# Side-chain swaps in a minibinder against a putative Vibrio acyl-CoA N-acyltransferase

The target is a putative acyl-CoA N-acyltransferase from Vibrio.

Target sequence: MRWKVCSFEQITNIELYQLLKLRVDIFIVEQNAPYSDLDGKDHAEGVLHVLGIEGDEVVAYARLLPEGLGYPVEVLPFLDGSEKETAIGRVVVKASHRGTGVGHELMRVSLNAMKEHGFSTPVFISAQSYLTDYYQQHGFTVFTPAYSEDGCDMRGMRSESLVV

Starting binder: EIEIKRSYEKAYVSEGKLYIILMYLIEVDGKFYLAAIYYEIDLESGKITIEDTYFKEVKDEKYIERIKSLMSQ

The predicted pose of the binder on its target:
Amino acid sequence: MRWKVCSFEQITNIELYQLLKLRVDIFIVEQNAPYSDLDGKDHAEGVLHVLGIEGDEVVAYARLLPEGLGYPVEVLPFLDGSEKETAIGRVVVKASHRGTGVGHELMRVSLNAMKEHGFSTPVFISAQSYLTDYYQQHGFTVFTPAYSEDGCDMRGMRSESLVV
Amino acid sequence: EIEIKRSYEKAYVSEGKLYIILMYLIEVDGKFYLAAIYYEIDLESGKITIEDTYFKEVKDEKYIERIKSLMSQ
């Protein structure tokens, strides 16, 4: 497994196609949830992309968002009067690589990349409720009431640390 | 003087319950407050439960502008 942390401009055309295909295949097709996955944030300033590459194939991905880009309006009351939350989103592992530890490695690489690139804490994740135990293993805790995104039952989760 | 500067209202159904989120950015005599109520209604019984509330002065100008941006939708 090779890990690549890069800006939008550093993604090759093939890598971009593969990561977007992975997001579509999992978030829309597998989860049967129609929504517009290309939300305009992939090329926003300061956004980083974490690619897990096996051979020539992108098999894991996460998107790292700078302050103020990654939280829904429903969680605003819980942000402690600060706009310093950064975010991890679009966390995805190809189905063939689930249960192999790749997902945990993806989170470790993502948190380390945020630290190395000077992302502030706390870090926010809008998590589907069934994944809260997974993110808790990486230092995230639930801090909001329930809300809905694209028909999914969600909880706001936060980590005060980038130490893995 | 009291003015509601922004509002956000959302409702959704999950597992037989109606969830309602109401949020307001309110200016009172030059000070800004964020107010929010999160509640559910059991569609079978009609019982209303307040899940959480929030009311606090917001002083950080950058945060106020972010709230205004996010609630303009």

The structures and binding effects described here are all computed, so they are plausible estimates and not measurements.

## Helix 1 and the target's L76

The first variant is Y63F, in the binder's helix 1, where the tyrosine hydrogen-bonds to the backbone of the target's L76 and rests against G81 and E83. Predicted binding is improved, and this becomes the best design so far. F63 gives up the hydrogen bond but lies against the target's L76, L79, G81, S82 and E83, and the binder's I67 also reaches L76. Without its hydroxyl, the ring probably settles more snugly beside the target's leucines.

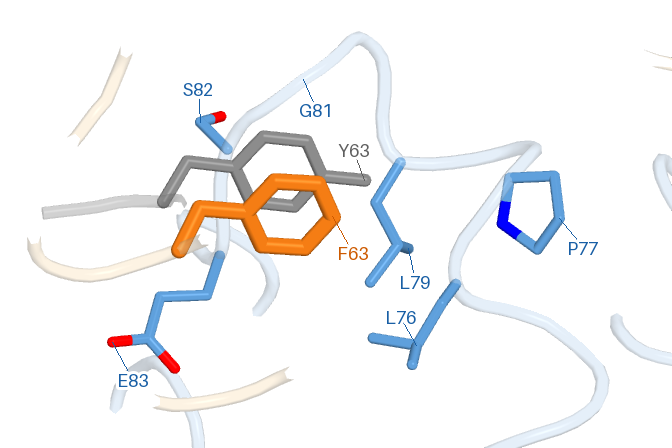
Y63F near the target's L76, L79, G81 and E83, with the old side chain in gray, the new one in orange and target residues in blue. These views use one predicted model apiece and draw its polar contacts as dashes; the text follows the consensus of the predictions, so the two can differ.

Further along the helix, L70F replaces a leucine that touches the target's V73 and L76. The swap is expected to hurt and is dropped. F70 meets the same residues, but the binder's L34, Y38 and F63 lose contact with the target's L76, P77 and L79, respectively. A rigid ring here may nudge the surrounding interface apart.

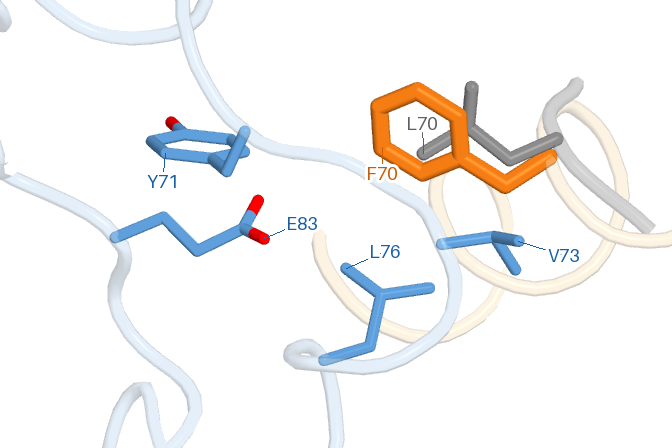
L70F beside the target's Y71, V73 and L76.

## The sheet and helix around the target's P77

A36R and K62Q come together. The binder's A36, in strand 3, sits against the target's P77, while K62 in helix 1 only grazes the target's E83. The variant falls far behind in the prediction and is discarded. No reliable bound arrangement emerges, so its contacts cannot be read. A long, charged arginine may not fit where a methyl group meets proline, though K62Q could contribute.

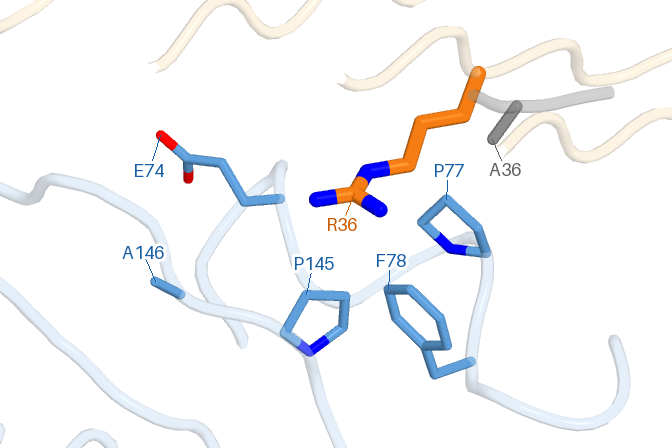
A36R with the target's E74, P77, F78 and P145.

The next variant pairs A36Q, at the same contact with the target's P77, with F63Y, which returns the hydroxyl to the ring beside the target's L76 and L79. It underperforms in silico, so A36 and F63 stay. Q36 still touches P77 and Y63 regains its backbone hydrogen bond, but the binder's Y38 loses its hold on the target's E74 and P77. Undoing Y63F probably costs something, and the glutamine's share is unknown.

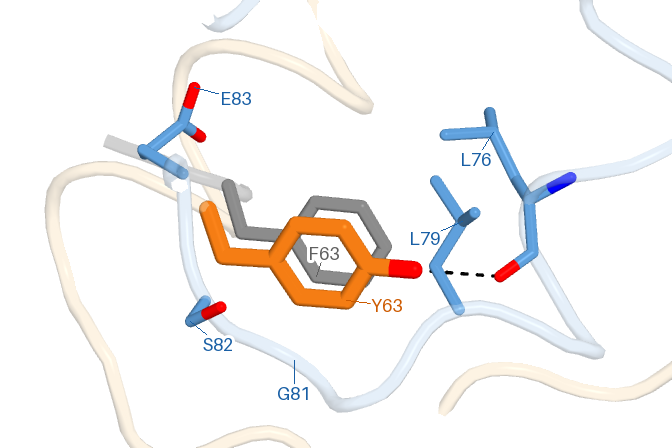
F63Y among the target's L76, L79, G81, S82 and E83.

Y12F and Y54F each remove a hydroxyl. In strand 1, Y12 lies on the target's Y147 and S148; in strand 4, Y54 touches the target's P77 and hydrogen-bonds to its backbone. Predicted binding is essentially unchanged, and neither swap is kept. F12 extends to the target's A146 and F54 to F78, while the binder's K10 loses its polar links to the target's E74 and S148. Gains and losses may cancel.

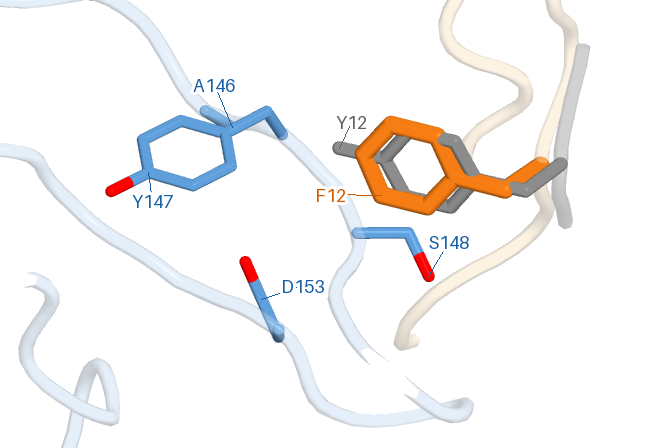
Y12F near the target's A146, Y147, S148 and D153.

Y19F, in strand 2, changes a residue with no consistent contact with the target. The prediction comes out about level, and the swap is left out. F19 just brushes the target's A146, so its hydroxyl probably had little to do at the interface.

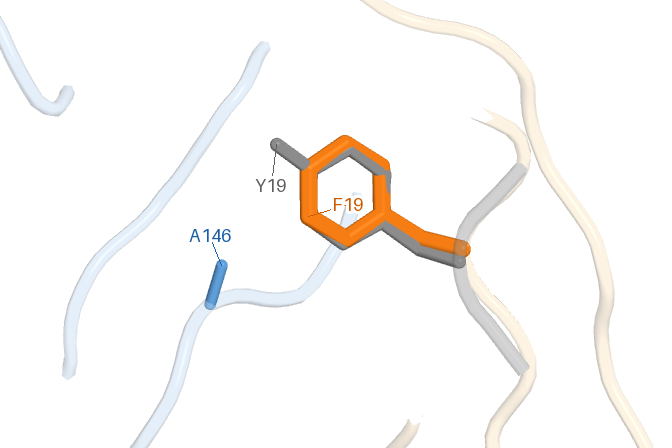
Y19F and the target's A146.

L34Y and D52Y put two aromatic rings on the sheet. L34 in strand 3 touches the target's L76 and P77, and D52 in strand 4 touches the target's F78. The predicted effect is strongly negative, and both are dropped. The binder no longer has a dependable placement on the target. Crowding against the L76–F78 stretch is a plausible cause, but either tyrosine could be responsible.

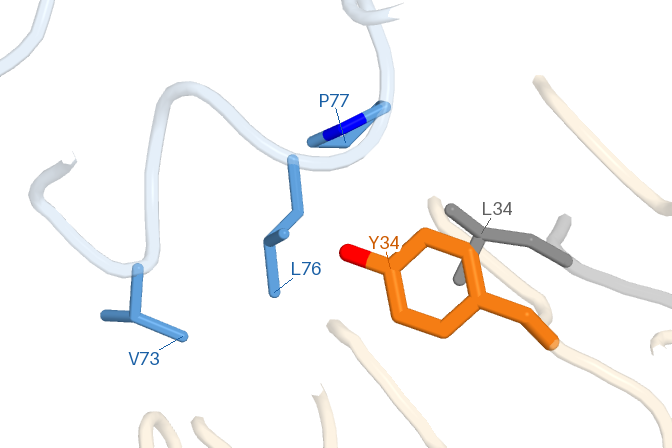
L34Y beside the target's V73, L76 and P77.

## Contacts from the target's V73 to E83

Y8D and M71W change two neighbors of the target's V73. Y8 in strand 1 lies against V73 and E74 and hydrogen-bonds to the latter, while M71, just past helix 1, touches V73. This pair is expected to hurt badly and is not kept. The model cannot place the binder with any certainty. Aspartate would bring a negative charge toward the target's E74, and tryptophan may be too bulky, but the two effects cannot be separated.

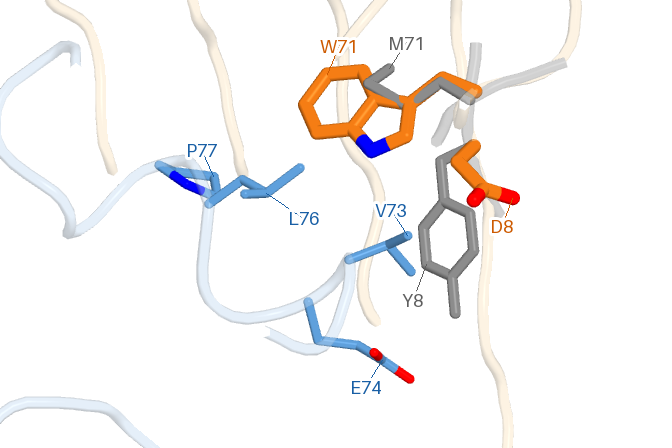
Y8D and M71W around the target's V73, E74, L76 and P77.

A36I, Y54H and R66F follow as one variant. The binder's A36 and Y54 both meet the target's P77, Y54 with a backbone hydrogen bond. R66 in helix 1 hydrogen-bonds to the backbone of the target's G68, touches Y71 and forms a salt bridge with E83. Predicted binding is reduced, and the best design so far stands. I36 still touches P77, H54 makes no lasting contact, and F66 keeps the arginine's neighbors without its polar bonds. Losing those bonds may matter, though no swap is isolated.

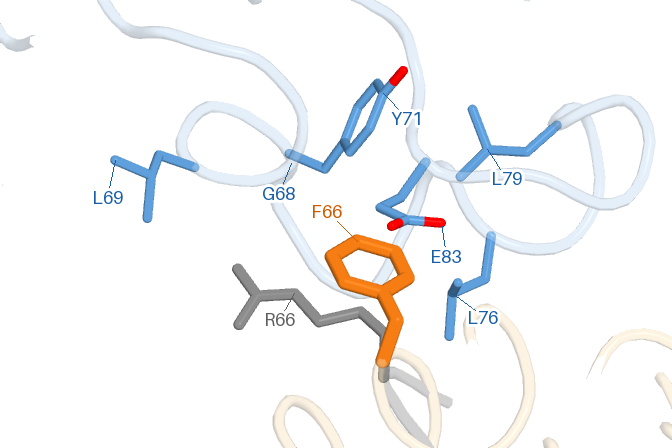
R66F near the target's G68, Y71 and E83.

Y8I, Y38M and F63L replace three rings with aliphatic side chains. Y8 covers the target's V73 and E74, and F63 covers L76, L79 and G81–E83. Y38 in strand 3 hydrogen-bonds to the backbone of the target's E74 and touches P77, F78 and P145. The variant comes out behind in the prediction and is set aside. Of these target residues, I8 keeps only V73, M38 keeps P77 and F78, and L63 keeps only E83. The replacements seem to cover too little surface.

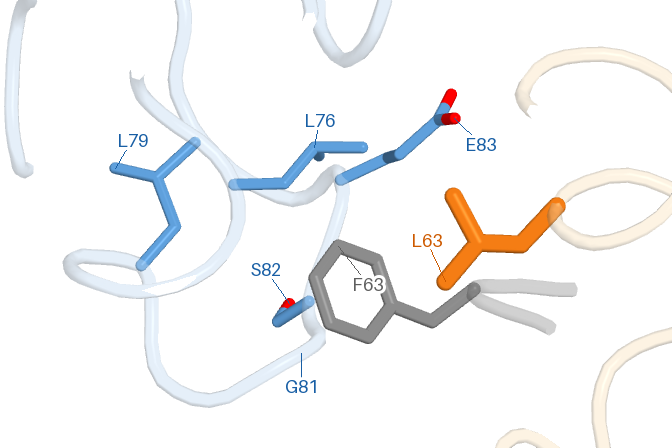
F63L, made alongside Y8I and Y38M, with the target's L76, L79 and E83.

F63L appears again, this time with K10V. While F63 lies on the target's L76 and L79, K10 in strand 1 forms a salt bridge with the target's E74 and a hydrogen bond to the backbone of S148. The predicted effect is negative, so neither is adopted. V10 loses regular contact with the target, and L63 merely skims the target's S82. Either loss could explain the result.

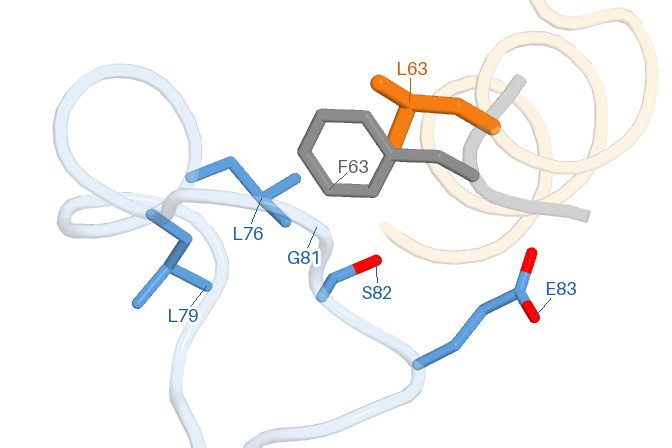
F63L, made alongside K10V, with the target's L76, L79, G81 and S82.

## Strand 1 and the loop before helix 1

Y12F is now made alone, on the ring that rests against the target's Y147 and S148. The variant performs about the same in silico, and Y12 stays. F12 keeps those contacts and adds the target's A146, and the binder's S14 hydrogen-bonds to the target's D153, while a little contact is lost at the target's L76 and P77. The hydroxyl appears dispensable.

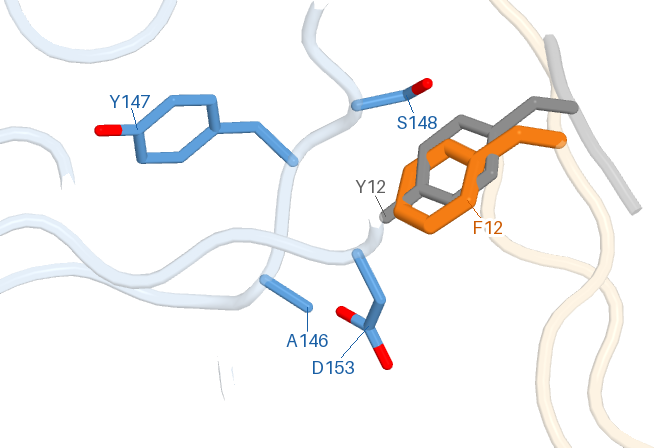
Y12F, as a single swap, beside the target's A146, Y147, S148 and D153.

D60N changes an aspartate in the loop before helix 1 that only just reaches the target's G81. The swap is expected to help, and it joins Y63F in the best design so far. N60 hydrogen-bonds to the backbone of G81. An amide can donate a bond to a carbonyl, which a charged aspartate cannot, and removing a negative charge may also suit a target loop that carries D80 and E83.

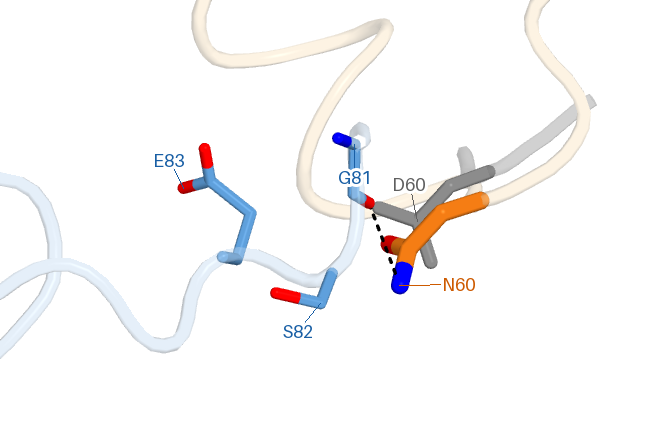
D60N next to the target's G81, S82 and E83.

## The target's F78 and the V73–L76 patch

Y38F and Y54K are made together. Y38 hydrogen-bonds to the backbone of the target's E74 and touches P77, F78 and P145, while Y54 now lies on P77 and F78. The pair outperforms the best design so far in silico, and both swaps are carried forward. F38 retains the target's F78 and P145, K54 retains P77 and F78, and the binder's D52 comes against F78 and P145. Lysine's long carbon chain may stand in for the ring while adding positive charge near an acidic region, but neither swap can be credited alone.

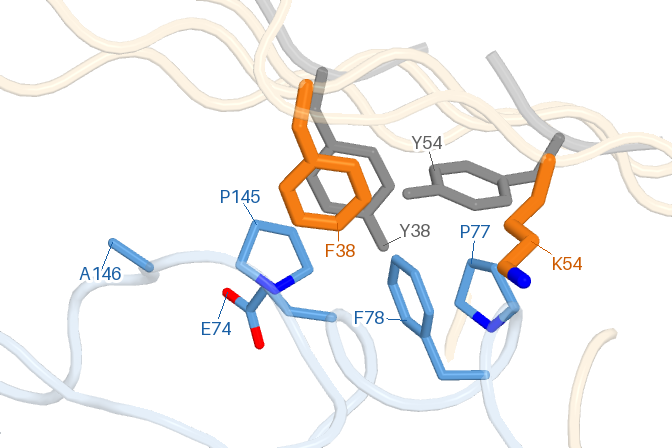
Y38F and Y54K with the target's E74, P77, F78 and P145.

The next variant combines Y19F, D52T and L70M. Y19 makes no regular contact, D52 touches the target's F78 and P145, and L70 touches the target's V73 and L76. It comes out ahead in the prediction, and all three swaps enter the best design so far. F19 remains clear of the target and T52 has the same partners as the aspartate, but M70 spreads across the target's Y71, P72, V73 and L76. Flexible methionine may follow this surface better than leucine or phenylalanine. That makes it the likeliest contributor, though it is not tested alone.

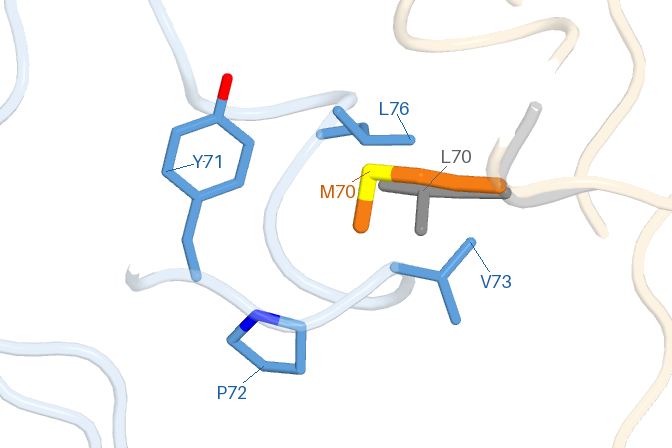
L70M against the target's Y71, P72, V73 and L76.

M23L and M71V replace two methionines with branched side chains. M23 in strand 2 touches the target's V73, L76 and P77, and M71 touches V73 and L76. Predicted binding is sharply reduced, and both methionines stay. L23 no longer reaches P77, V71 falls out of steady contact, and the binder's Y8, I21 and K56 also lose contacts. The shorter side chains probably leave this hydrophobic patch poorly covered.

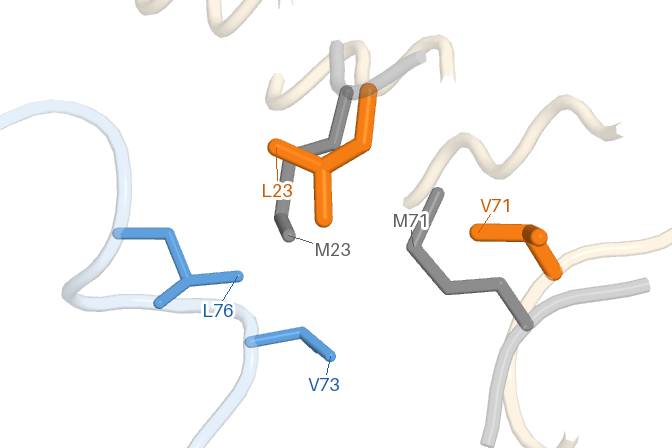
M23L and M71V near the target's V73 and L76, with the old binder laid onto the new pose.

F63L is made alone, replacing the ring that meets the target's L76, L79, G81 and E83. It underperforms in silico, and F63 is retained. L63 keeps G81 and E83 and forms a backbone hydrogen bond to E83, but loses both target leucines. The binder's N60 also loses its bond to G81. Leucine seems too short to span the site, which may partly explain the earlier variants that carried it.

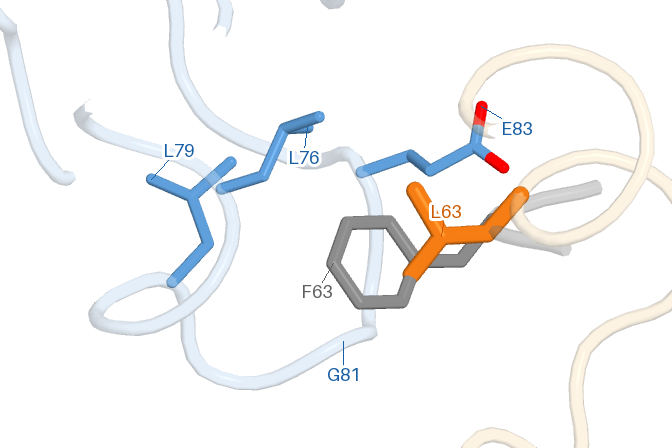
F63L, as a single swap, with the target's L76, L79, G81 and E83.

T52D and N60S change a threonine that touches the target's F78 and P145 and the asparagine bonded to the target's G81. Predicted binding is about the same, so T52 and N60 stay. D52 keeps the same partners, while S60 only grazes G81. Unless the swaps offset each other, neither the threonine nor that hydrogen bond is essential, and D60N may have helped mainly by removing charge.

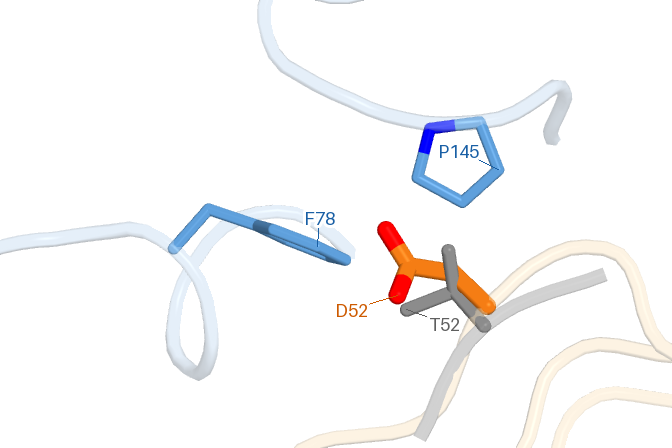
T52D beside the target's F78 and P145.

## The resulting interface

The best design overall carries Y19F, Y38F, D52T, Y54K, D60N, Y63F and L70M. It comes out far ahead of the starting binder in the prediction, with a confidently modelled interface.

Final binder: EIEIKRSYEKAYVSEGKLFIILMYLIEVDGKFYLAAIFYEIDLESGKITIETTKFKEVKNEKFIERIKSMMSQ

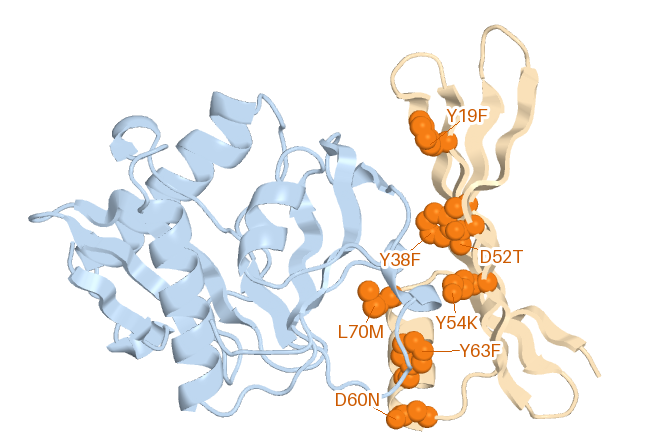
The whole final complex, with the target in pale blue, the binder in pale orange and the side chains that differ from the start as orange spheres.

The predictions favor close hydrophobic coverage of the target's V73, L76, P77 and F78. The clearest preference is phenylalanine at binder position 63, where it reaches the target's L76 and L79 and does better than tyrosine or leucine. The favored design also has flexible methionines at 23, 70 and 71, leucine at 34 and a small alanine at 36 facing the target's P77. The binder's F38 and K54 meet the target's F78, although the support for most of these choices comes from combined swaps.

Around that core, the predictions favor keeping polar partners for the target's acidic residues: the binder's Y8 and K10 for E74, and R66 for E83. A neutral polar residue seems to suit position 60, while 12, 19 and 52 tolerate the conservative changes tried. The predictions argue against a ring at 70, leucine at 63 and aspartate at 60. With less certainty, they also disfavor larger side chains at 34 and 36, a negative charge at 8, and replacing the methionines at 23 and 71.